Scientist: The target is a DUF4440 domain-containing protein from Paracoccus: MADELWREEREFWLAGVAEAARKLDGSCLMAFASKGIMNRAAVVAALQSAPRWQEVTLADRASIETDEVCVLAYHATARRAGADTYRALCTTTWIRRAGDWRILQHQQTPV

The starting antibody Fv, numbered sequentially along each chain, is: VH: QVQLQESGAEVMKPGASVKISCKATGYTLTYDYMEWVKQRPGHGLEWIGEIYPEEGNIYYNEKFKGKATFTADTSSNTAYMQLSSLTSEDSAVYYCARYRISGYYWGQGTTLTVSS VL: DIELTQSPATLSVTPGDSVSLSCRASQSINVNLHWYQQKSHESPRLLIKYVDSLLSGIPSRFSGSGSGTDFTLSINSVETEDFGMYFCQQRDVLPFTFGGGTKLEIK

This is the structural model for those sequences.
Amino acid sequence: MADELWREEREFWLAGVAEAARKLDGSCLMAFASKGIMNRAAVVAALQSAPRWQEVTLADRASIETDEVCVLAYHATARRAGADTYRALCTTTWIRRAGDWRILQHQQTPV
Amino acid sequence: QVQLQESGAEVMKPGASVKISCKATGYTLTYDYMEWVKQRPGHGLEWIGEIYPEEGNIYYNEKFKGKATFTADTSSNTAYMQLSSLTSEDSAVYYCARYRISGYYWGQGTTLTVSS
Amino acid sequence: DIELTQSPATLSVTPGDSVSLSCRASQSINVNLHWYQQKSHESPRLLIKYVDSLLSGIPSRFSGSGSGTDFTLSINSVETEDFGMYFCQQRDVLPFTFGGGTKLEIK
Repeated sequence: MADELWREEREFWLAGVAEAARKLDGSCLMAFASKGIMNRAAVVAALQSAPRWQEVTLADRASIETDEVCVLAYHATARRAGADTYRALCTTTWIRRAGDWRILQHQQTPV
Repeated sequence: QVQLQESGAEVMKPGASVKISCKATGYTLTYDYMEWVKQRPGHGLEWIGEIYPEEGNIYYNEKFKGKATFTADTSSNTAYMQLSSLTSEDSAVYYCARYRISGYYWGQGTTLTVSS
Repeated sequence: DIELTQSPATLSVTPGDSVSLSCRASQSINVNLHWYQQKSHESPRLLIKYVDSLLSGIPSRFSGSGSGTDFTLSINSVETEDFGMYFCQQRDVLPFTFGGGTKLEIK
């Protein structure tokens, strides 16, 4: 299960808005240094306004998993054409809803 | 484990309506998108749209607005697509499909033949 | 709507050959391109998500590459079970759209 969620985590960085929004729990909260605390609607709006990453590496992976909660922690290195490489320490909390996983929480701390 | 079982083949006359069912087993359909896809012989695949049953959120591809209507019965774990005002262009195989973290699951397809 | 153009329409090969199938998008879809296989009388099967991510159980002879508008599915050393239709799909912008398909057939 953790291997699948690590794949889904990478896909969240790369996905178009429609696919990214489907990964979000309705009660999702995210925190970004430059954007503050965002609920699901704000996250979806932010995804629409920014270019998506073309490549991302999730390094120094750590996870804690129960039957209903999976916490991922990692170093992200993300790239896209014409921009400087982005690096952040990240956490994501995935929660199981009716047999399927959704993002409940995500945080990026630029480094 | 996860299975999507569609209703059987249909032969219909022009102008009629048909309702195709897609019964899910091995999971609860309420909390997932159910997608519908059309495939005509010698043509590619066409994405018709999707329904998210819990919130009743539906998206129709503009090409199929007025043609297709999605519903779901969460008590029977079954999704439905109704096609109205049938023409020969509606003759095709229709799939239900769902996206999951572990894969993308498809029904076996329902063959619809519309002939006078 | 985003159009996907697949080429060639048909590719005739002998088992053991290596092949490449092309998918071209009418506008950038970044890396939101997915590949399906459909064998005769079967439902489509998802092979690859996001250009190059193979689903569990898909043989390593399948690989994908590309970004933006030009994408390639490669099969290294085709096996008899690989013959069938191959479709690309974009899931970047609604409505999601498929390419017209490439038929991989035995020579």

All structures and shifts in binding here are predictions, not measurements.

What's the verdict on VH E50Q with VL R91Y?

Colleague: Unfavourable, with much weaker predicted binding. In the starting design, our template, VH Glu50 forms a salt bridge with target Arg22, and VL Arg91 forms one with target Glu19. Losing both charge pairs probably outweighs any relief of repulsion between Arg91 and Arg22, though the variant has no reliable pose to check.

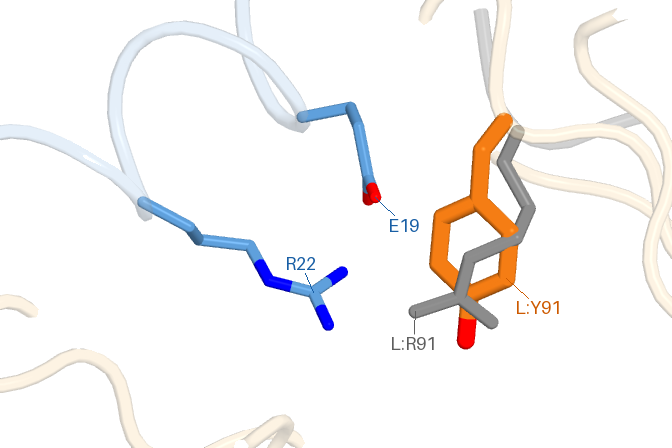
VL R91Y beside target Glu19 and Arg22, with the old side chain gray, the new one orange and target residues blue. The close-ups each come from a single predicted structure, whose polar contacts are dashed; the text counts only contacts that most of the models share.

Scientist: Would you expect VL D92L to destabilise the complex?

Colleague: Yes, it is likely destabilised. VL Asp92 only grazes target Gly16 and Val17, and the variant's placement is uncertain, so the contacts don't explain the loss.

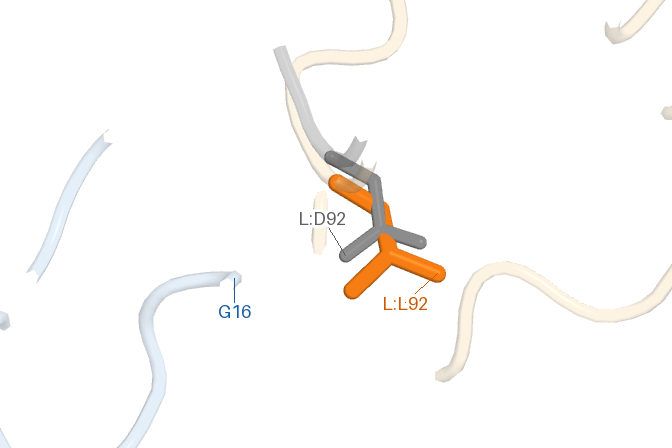
VL D92L beside target Gly16.

Scientist: Rank VL Y50W against the template: which binds more strongly?

Colleague: The template, by a wide predicted margin. VL Tyr50 rests against target Glu11 and Ala15. Tryptophan's larger double ring may not fit against that helix, but no dependable pose emerges to confirm it.

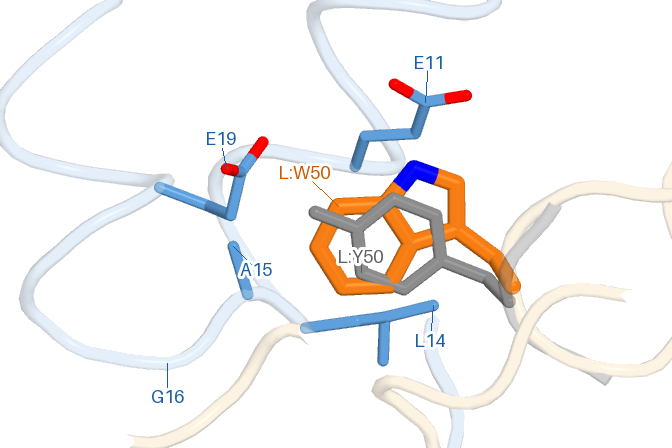
VL Y50W laid onto the earlier design's pose, near target Glu11, Leu14 and Ala15.

Scientist: What's the verdict on VL D92N/F96M?

Colleague: Strongly unfavourable in the prediction. VL Phe96 lies against target Ala18 and Arg22, while VL Asp92 hardly reaches the target. I suspect flexible methionine is a poor substitute for the flat ring, but the changes come together and their geometry is unresolved.

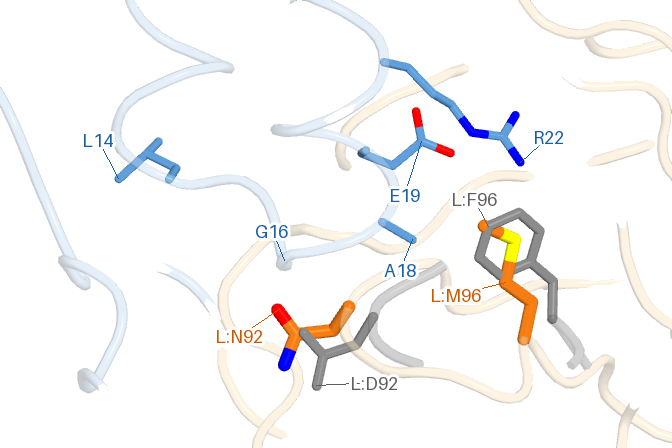
VL D92N/F96M near target Gly16, Ala18, Glu19 and Arg22.

Scientist: Would VL R91T/F96S destabilise the complex?

Colleague: Yes, probably severely. The variant can't be placed reliably, but threonine cannot reproduce VL Arg91's salt bridge to target Glu19, and serine offers little of the surface that VL Phe96 sets against target Ala18 and Arg22. Either loss could matter.

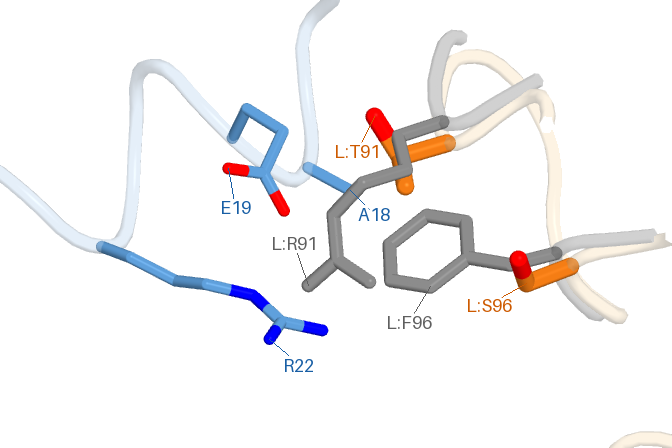
VL R91T/F96S laid onto the earlier design's pose, near target Ala18, Glu19 and Arg22.

Scientist: Which binds more strongly, VL V31S or the template?

Colleague: The template is predicted to be far stronger. VL Val31 makes a hydrophobic contact with target Leu14. Small, polar serine would presumably cover that leucine poorly, although its position is uncertain.

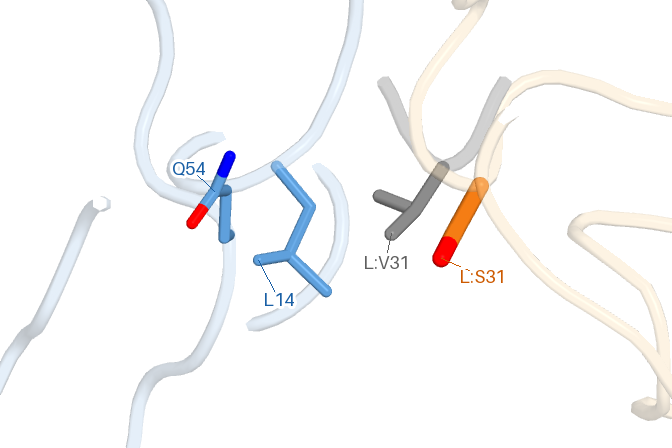
VL V31S beside target Leu14 and Gln54.

Scientist: What's the verdict on VL V31M/N32R/F96Q?

Colleague: Unfavourable: computed binding falls sharply. Besides altering the packing residues Val31 and Phe96, this replaces VL Asn32, which touches target Ala15 and hydrogen bonds to the backbone of target Gly16. Arginine may be too long for that close approach. With three changes and no trustworthy pose, I can't apportion blame.

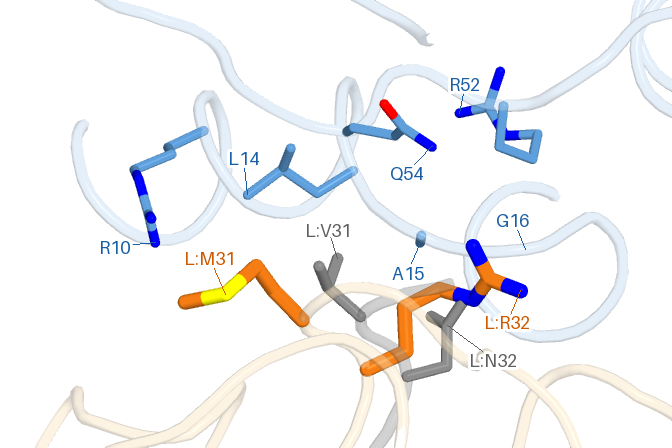
VL V31M/N32R near target Leu14, Ala15, Gly16 and Gln54.

Scientist: Would you expect VH I101T to destabilise the complex?

Colleague: No, it is likely stabilised, and this variant becomes the template. VH Ile101 sits against target Glu4, Glu8 and Trp101. Threonine instead meets target Arg7, Glu8 and Glu11, hydrogen bonding to both glutamates. Its hydroxyl seems to suit this charged helix better than a purely hydrocarbon side chain.

Elsewhere, VL Val31 gains contact with target Gln54, and VL Phe96 with target Glu19. The gain comes despite lost salt bridges from VH Glu35 to target Arg22 and from VL Lys49 to target Glu8, and lost packing between VH Arg100 and target Asp100.

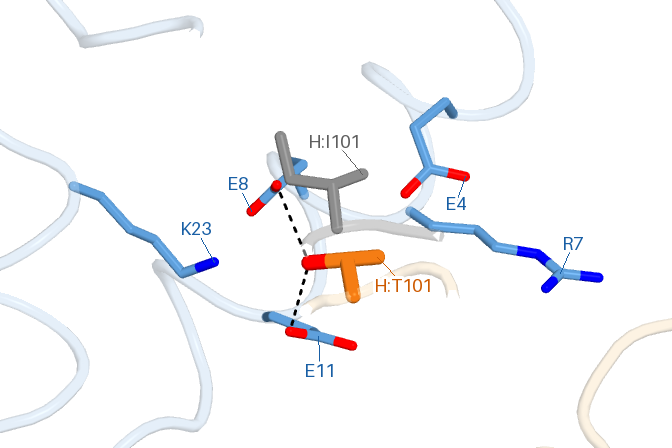
VH I101T, with the old binder laid onto the new pose, near target Glu4, Arg7, Glu8 and Glu11.

Scientist: Rank VH Y104D with VL D92N against that template.

Colleague: The variant is predicted to bind more strongly, so both changes carry forward. The contacts don't say why: neither residue at VH 104 touches the target consistently, and VL Asn92 skims target Gly16 and Val17 as aspartate does. Since Asn92 is acceptable here, F96M looks the likelier culprit in the earlier pair.

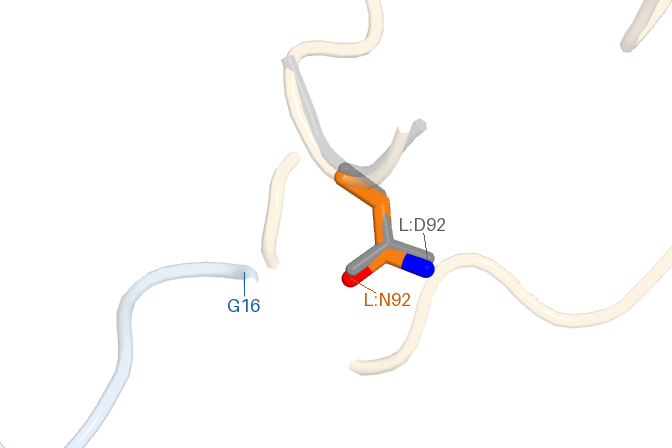
VL D92N beside target Gly16.

Scientist: What's the verdict on VH R100Y/T101K with VL L94Q?

Colleague: Unfavourable, with weaker binding expected. In the current template, VH Arg100 forms salt bridges with target Glu4 and Asp100; tyrosine offers just a hydrogen bond to Asp100. VH Lys101 pairs with that aspartate but gives up threonine's hydrogen bonds to target Glu8 and Glu11. VL Leu94 nestles against target Ala18, which glutamine only brushes. The new salt bridge apparently can't repay the combined losses.

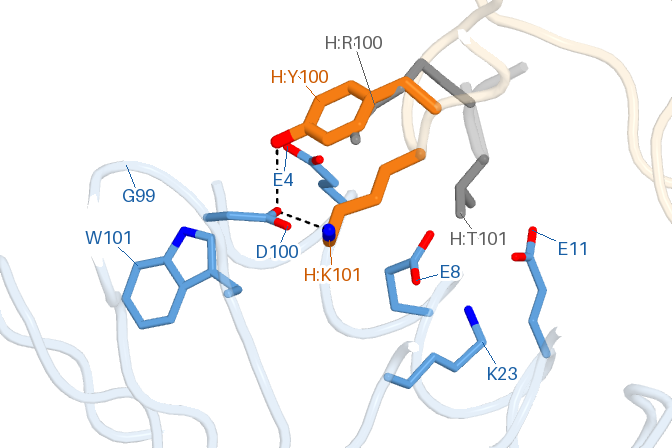
VH R100Y/T101K near target Glu4, Glu8, Glu11 and Asp100.

Scientist: Would VH R100K with VL N30Y/S53A destabilise the complex?

Colleague: No, it is likely more stable, and all three join the template. VL Asn30 hydrogen bonds to the backbone of target Trp53, whereas tyrosine spreads across target Pro51, Arg52 and Gln54. VH Lys100 keeps the salt bridge to target Asp100, though not to Glu4. VL Ala53 loses serine's hydrogen bond to target Arg10, and VL Phe96 picks up contact with target Ala18. The tyrosine's broad contact with the loop is a plausible source of the gain, but no variant isolates it.

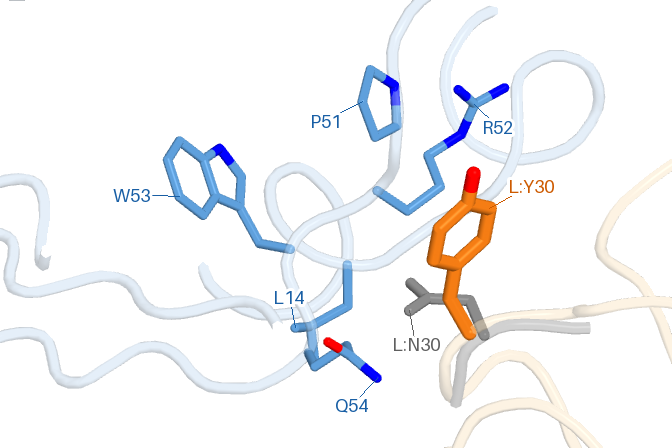
VL N30Y beside target Pro51, Arg52, Trp53 and Gln54.

Scientist: How does VH K100Q with VL N32L rank against the template?

Colleague: The template is modelled as binding far more strongly. Glutamine lacks the charge that pairs VH Lys100 with target Asp100. Leucine lacks the amide with which VL Asn32 now hydrogen bonds to the target backbone at Leu14 and Gly16. Both losses could contribute, though the variant's binding mode is unclear.

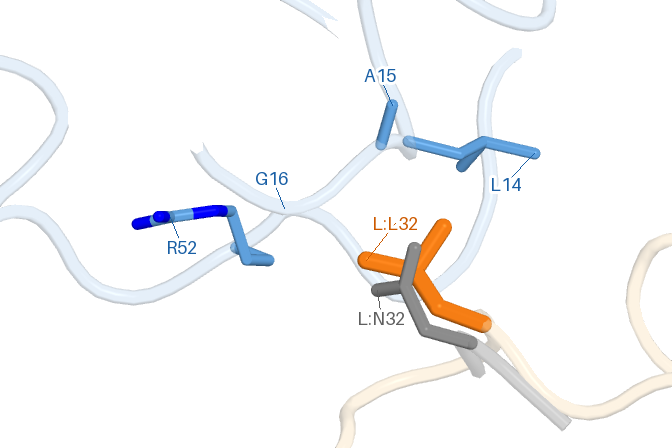
VL N32L laid onto the earlier design's pose, near target Leu14, Ala15 and Gly16.

Scientist: What's the verdict on VH Y52E?

Colleague: Neutral. Predicted binding is about the same, and the template stays. VH Tyr52 hydrogen bonds to target Arg102, while glutamate makes no lasting contact despite its complementary charge. That hydrogen bond seems dispensable.

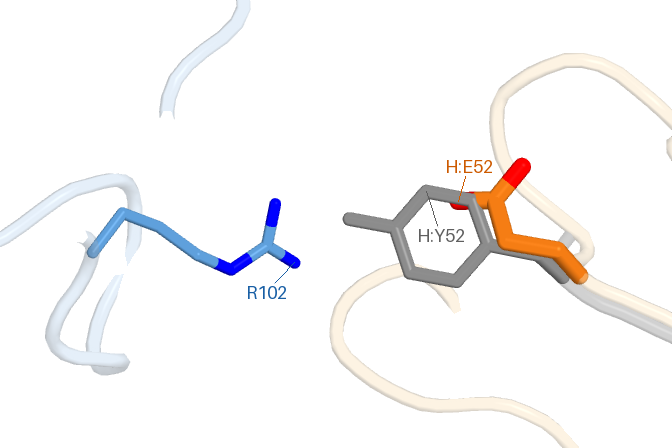
VH Y52E with target Arg102.

Scientist: Would you expect VL F96H to destabilise the complex?

Colleague: Yes, likely by a lot. VL Phe96 covers target Ala18, Glu19 and Arg22; histidine trades that packing for a hydrogen bond to Glu19. VL Tyr30 also loses touch with target Gln54, and new backbone hydrogen bonds elsewhere don't compensate. This single change suggests that the nonpolar ring matters, which fits the variants carrying methionine, serine or glutamine here.

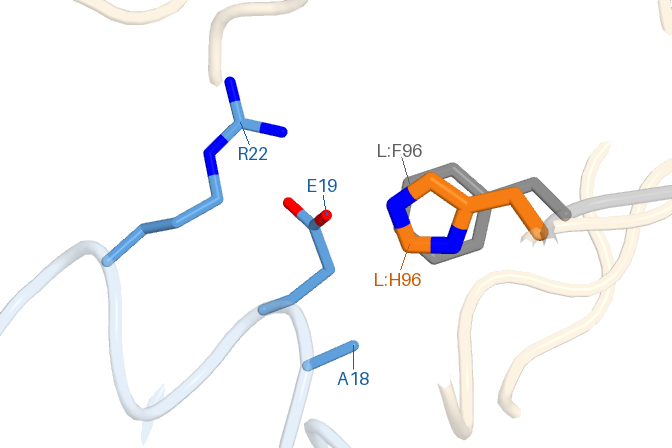
VL F96H beside target Ala18, Glu19 and Arg22.

Scientist: Rank VH S102H with VL V31F against the template.

Colleague: The template is expected to bind much more strongly. VH Ser102 scarcely meets target Glu4, while VL Val31 fits against target Leu14 and Gln54. Either new ring might crowd the interface, but there is no convincing pose to show which.

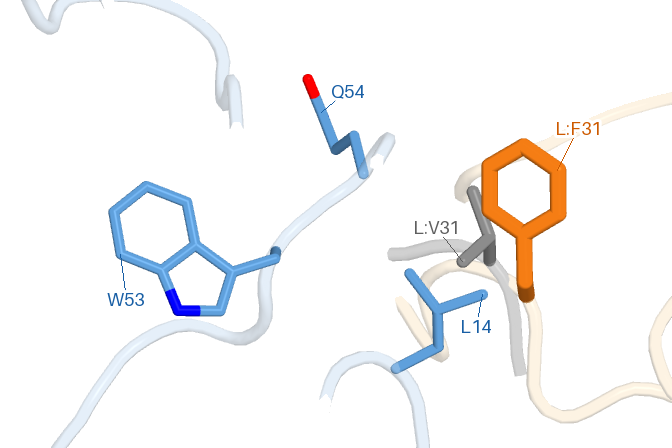
VL V31F near target Leu14, Trp53 and Gln54.

Scientist: What's the verdict on VH K100H?

Colleague: Very unfavourable, with far weaker predicted binding. VH Lys100's salt bridge to target Asp100 gives way to glancing contact with target Glu4 and Asp100. Neighbouring VH Thr101 also shifts its packing from target Arg7 and Glu11 toward Glu4. Histidine is shorter and mostly uncharged, so this position probably needs reach and positive charge, consistent with the tyrosine and glutamine variants.

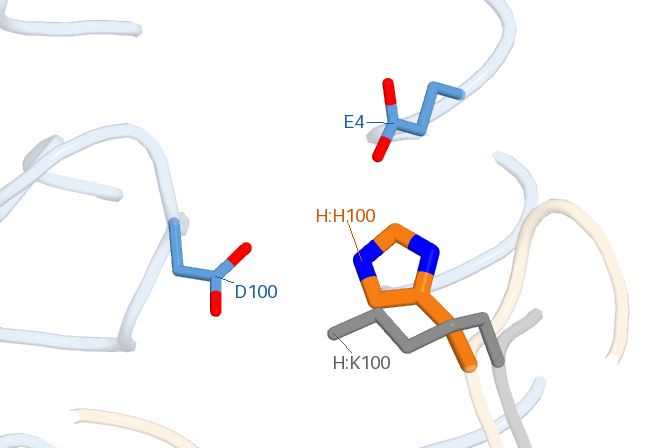
VH K100H with target Glu4 and Asp100.

Scientist: Would VH Y31L destabilise the complex?

Colleague: No, stability likely stays about the same, and the template keeps tyrosine. Both side chains lean on target Ala98, so this contact doesn't appear to need an aromatic ring.

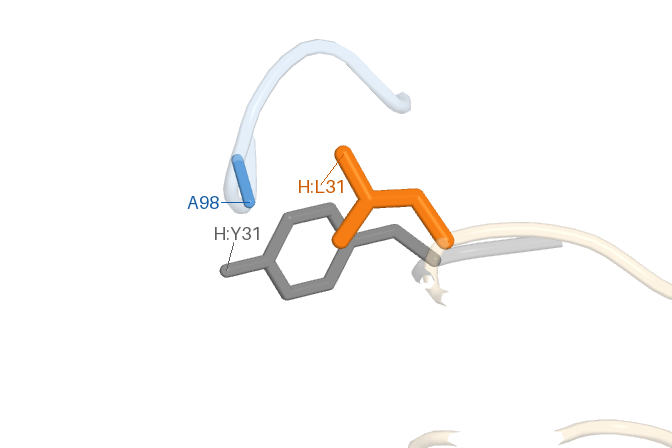
VH Y31L beside target Ala98.

Scientist: Which design comes out best overall?

Colleague: The one with VH R100K/I101T/Y104D and VL N30Y/S53A/D92N. It is predicted to bind far better than the start, with a confidently modelled interface: VH: QVQLQESGAEVMKPGASVKISCKATGYTLTYDYMEWVKQRPGHGLEWIGEIYPEEGNIYYNEKFKGKATFTADTSSNTAYMQLSSLTSEDSAVYYCARYKTSGDYWGQGTTLTVSS VL: DIELTQSPATLSVTPGDSVSLSCRASQSIYVNLHWYQQKSHESPRLLIKYVDALLSGIPSRFSGSGSGTDFTLSINSVETEDFGMYFCQQRNVLPFTFGGGTKLEIK

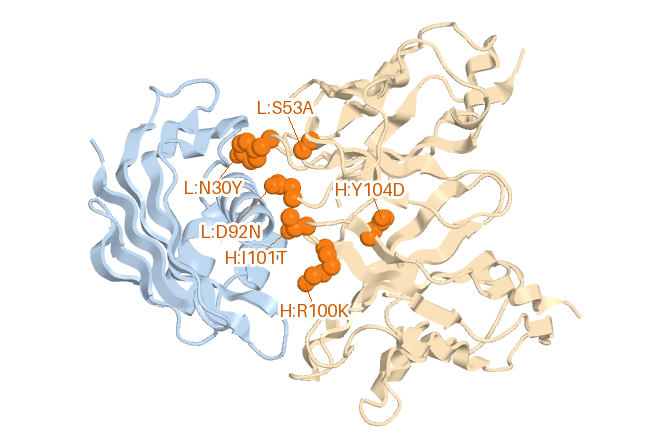
The final complex, with the target pale blue, the binder pale orange and side chains that differ from the start as orange spheres.

Scientist: So what does this target want from a binder?

Colleague: The predictions favour a long, positive side chain at VH 100 for target Asp100, and a small hydrogen bonding one, threonine, at VH 101 for target Glu8 and Glu11. In VL they favour closely fitted packing: Val31 on target Leu14, Tyr50 on target Glu11, Leu14 and Ala15, and Phe96 across target Ala18, Glu19 and Arg22. Single changes support each of these.

Combined changes give less certain support for VL Tyr30 on the target loop from Pro51 to Gln54, VL Asn32 bonding to the target backbone, and VL Leu94 on target Ala18. The same goes for the charges of VH Glu50 and VL Arg91, opposite target Arg22 and Glu19. VH 31 and 52 look more forgiving.

The predictions argue against removing the charge at VH 100, enlarging VL Tyr50, putting leucine at VL 92, or shrinking VL Val31, and probably against enlarging that valine too. They also disfavour giving up VL Phe96's nonpolar ring, even for a new hydrogen bond.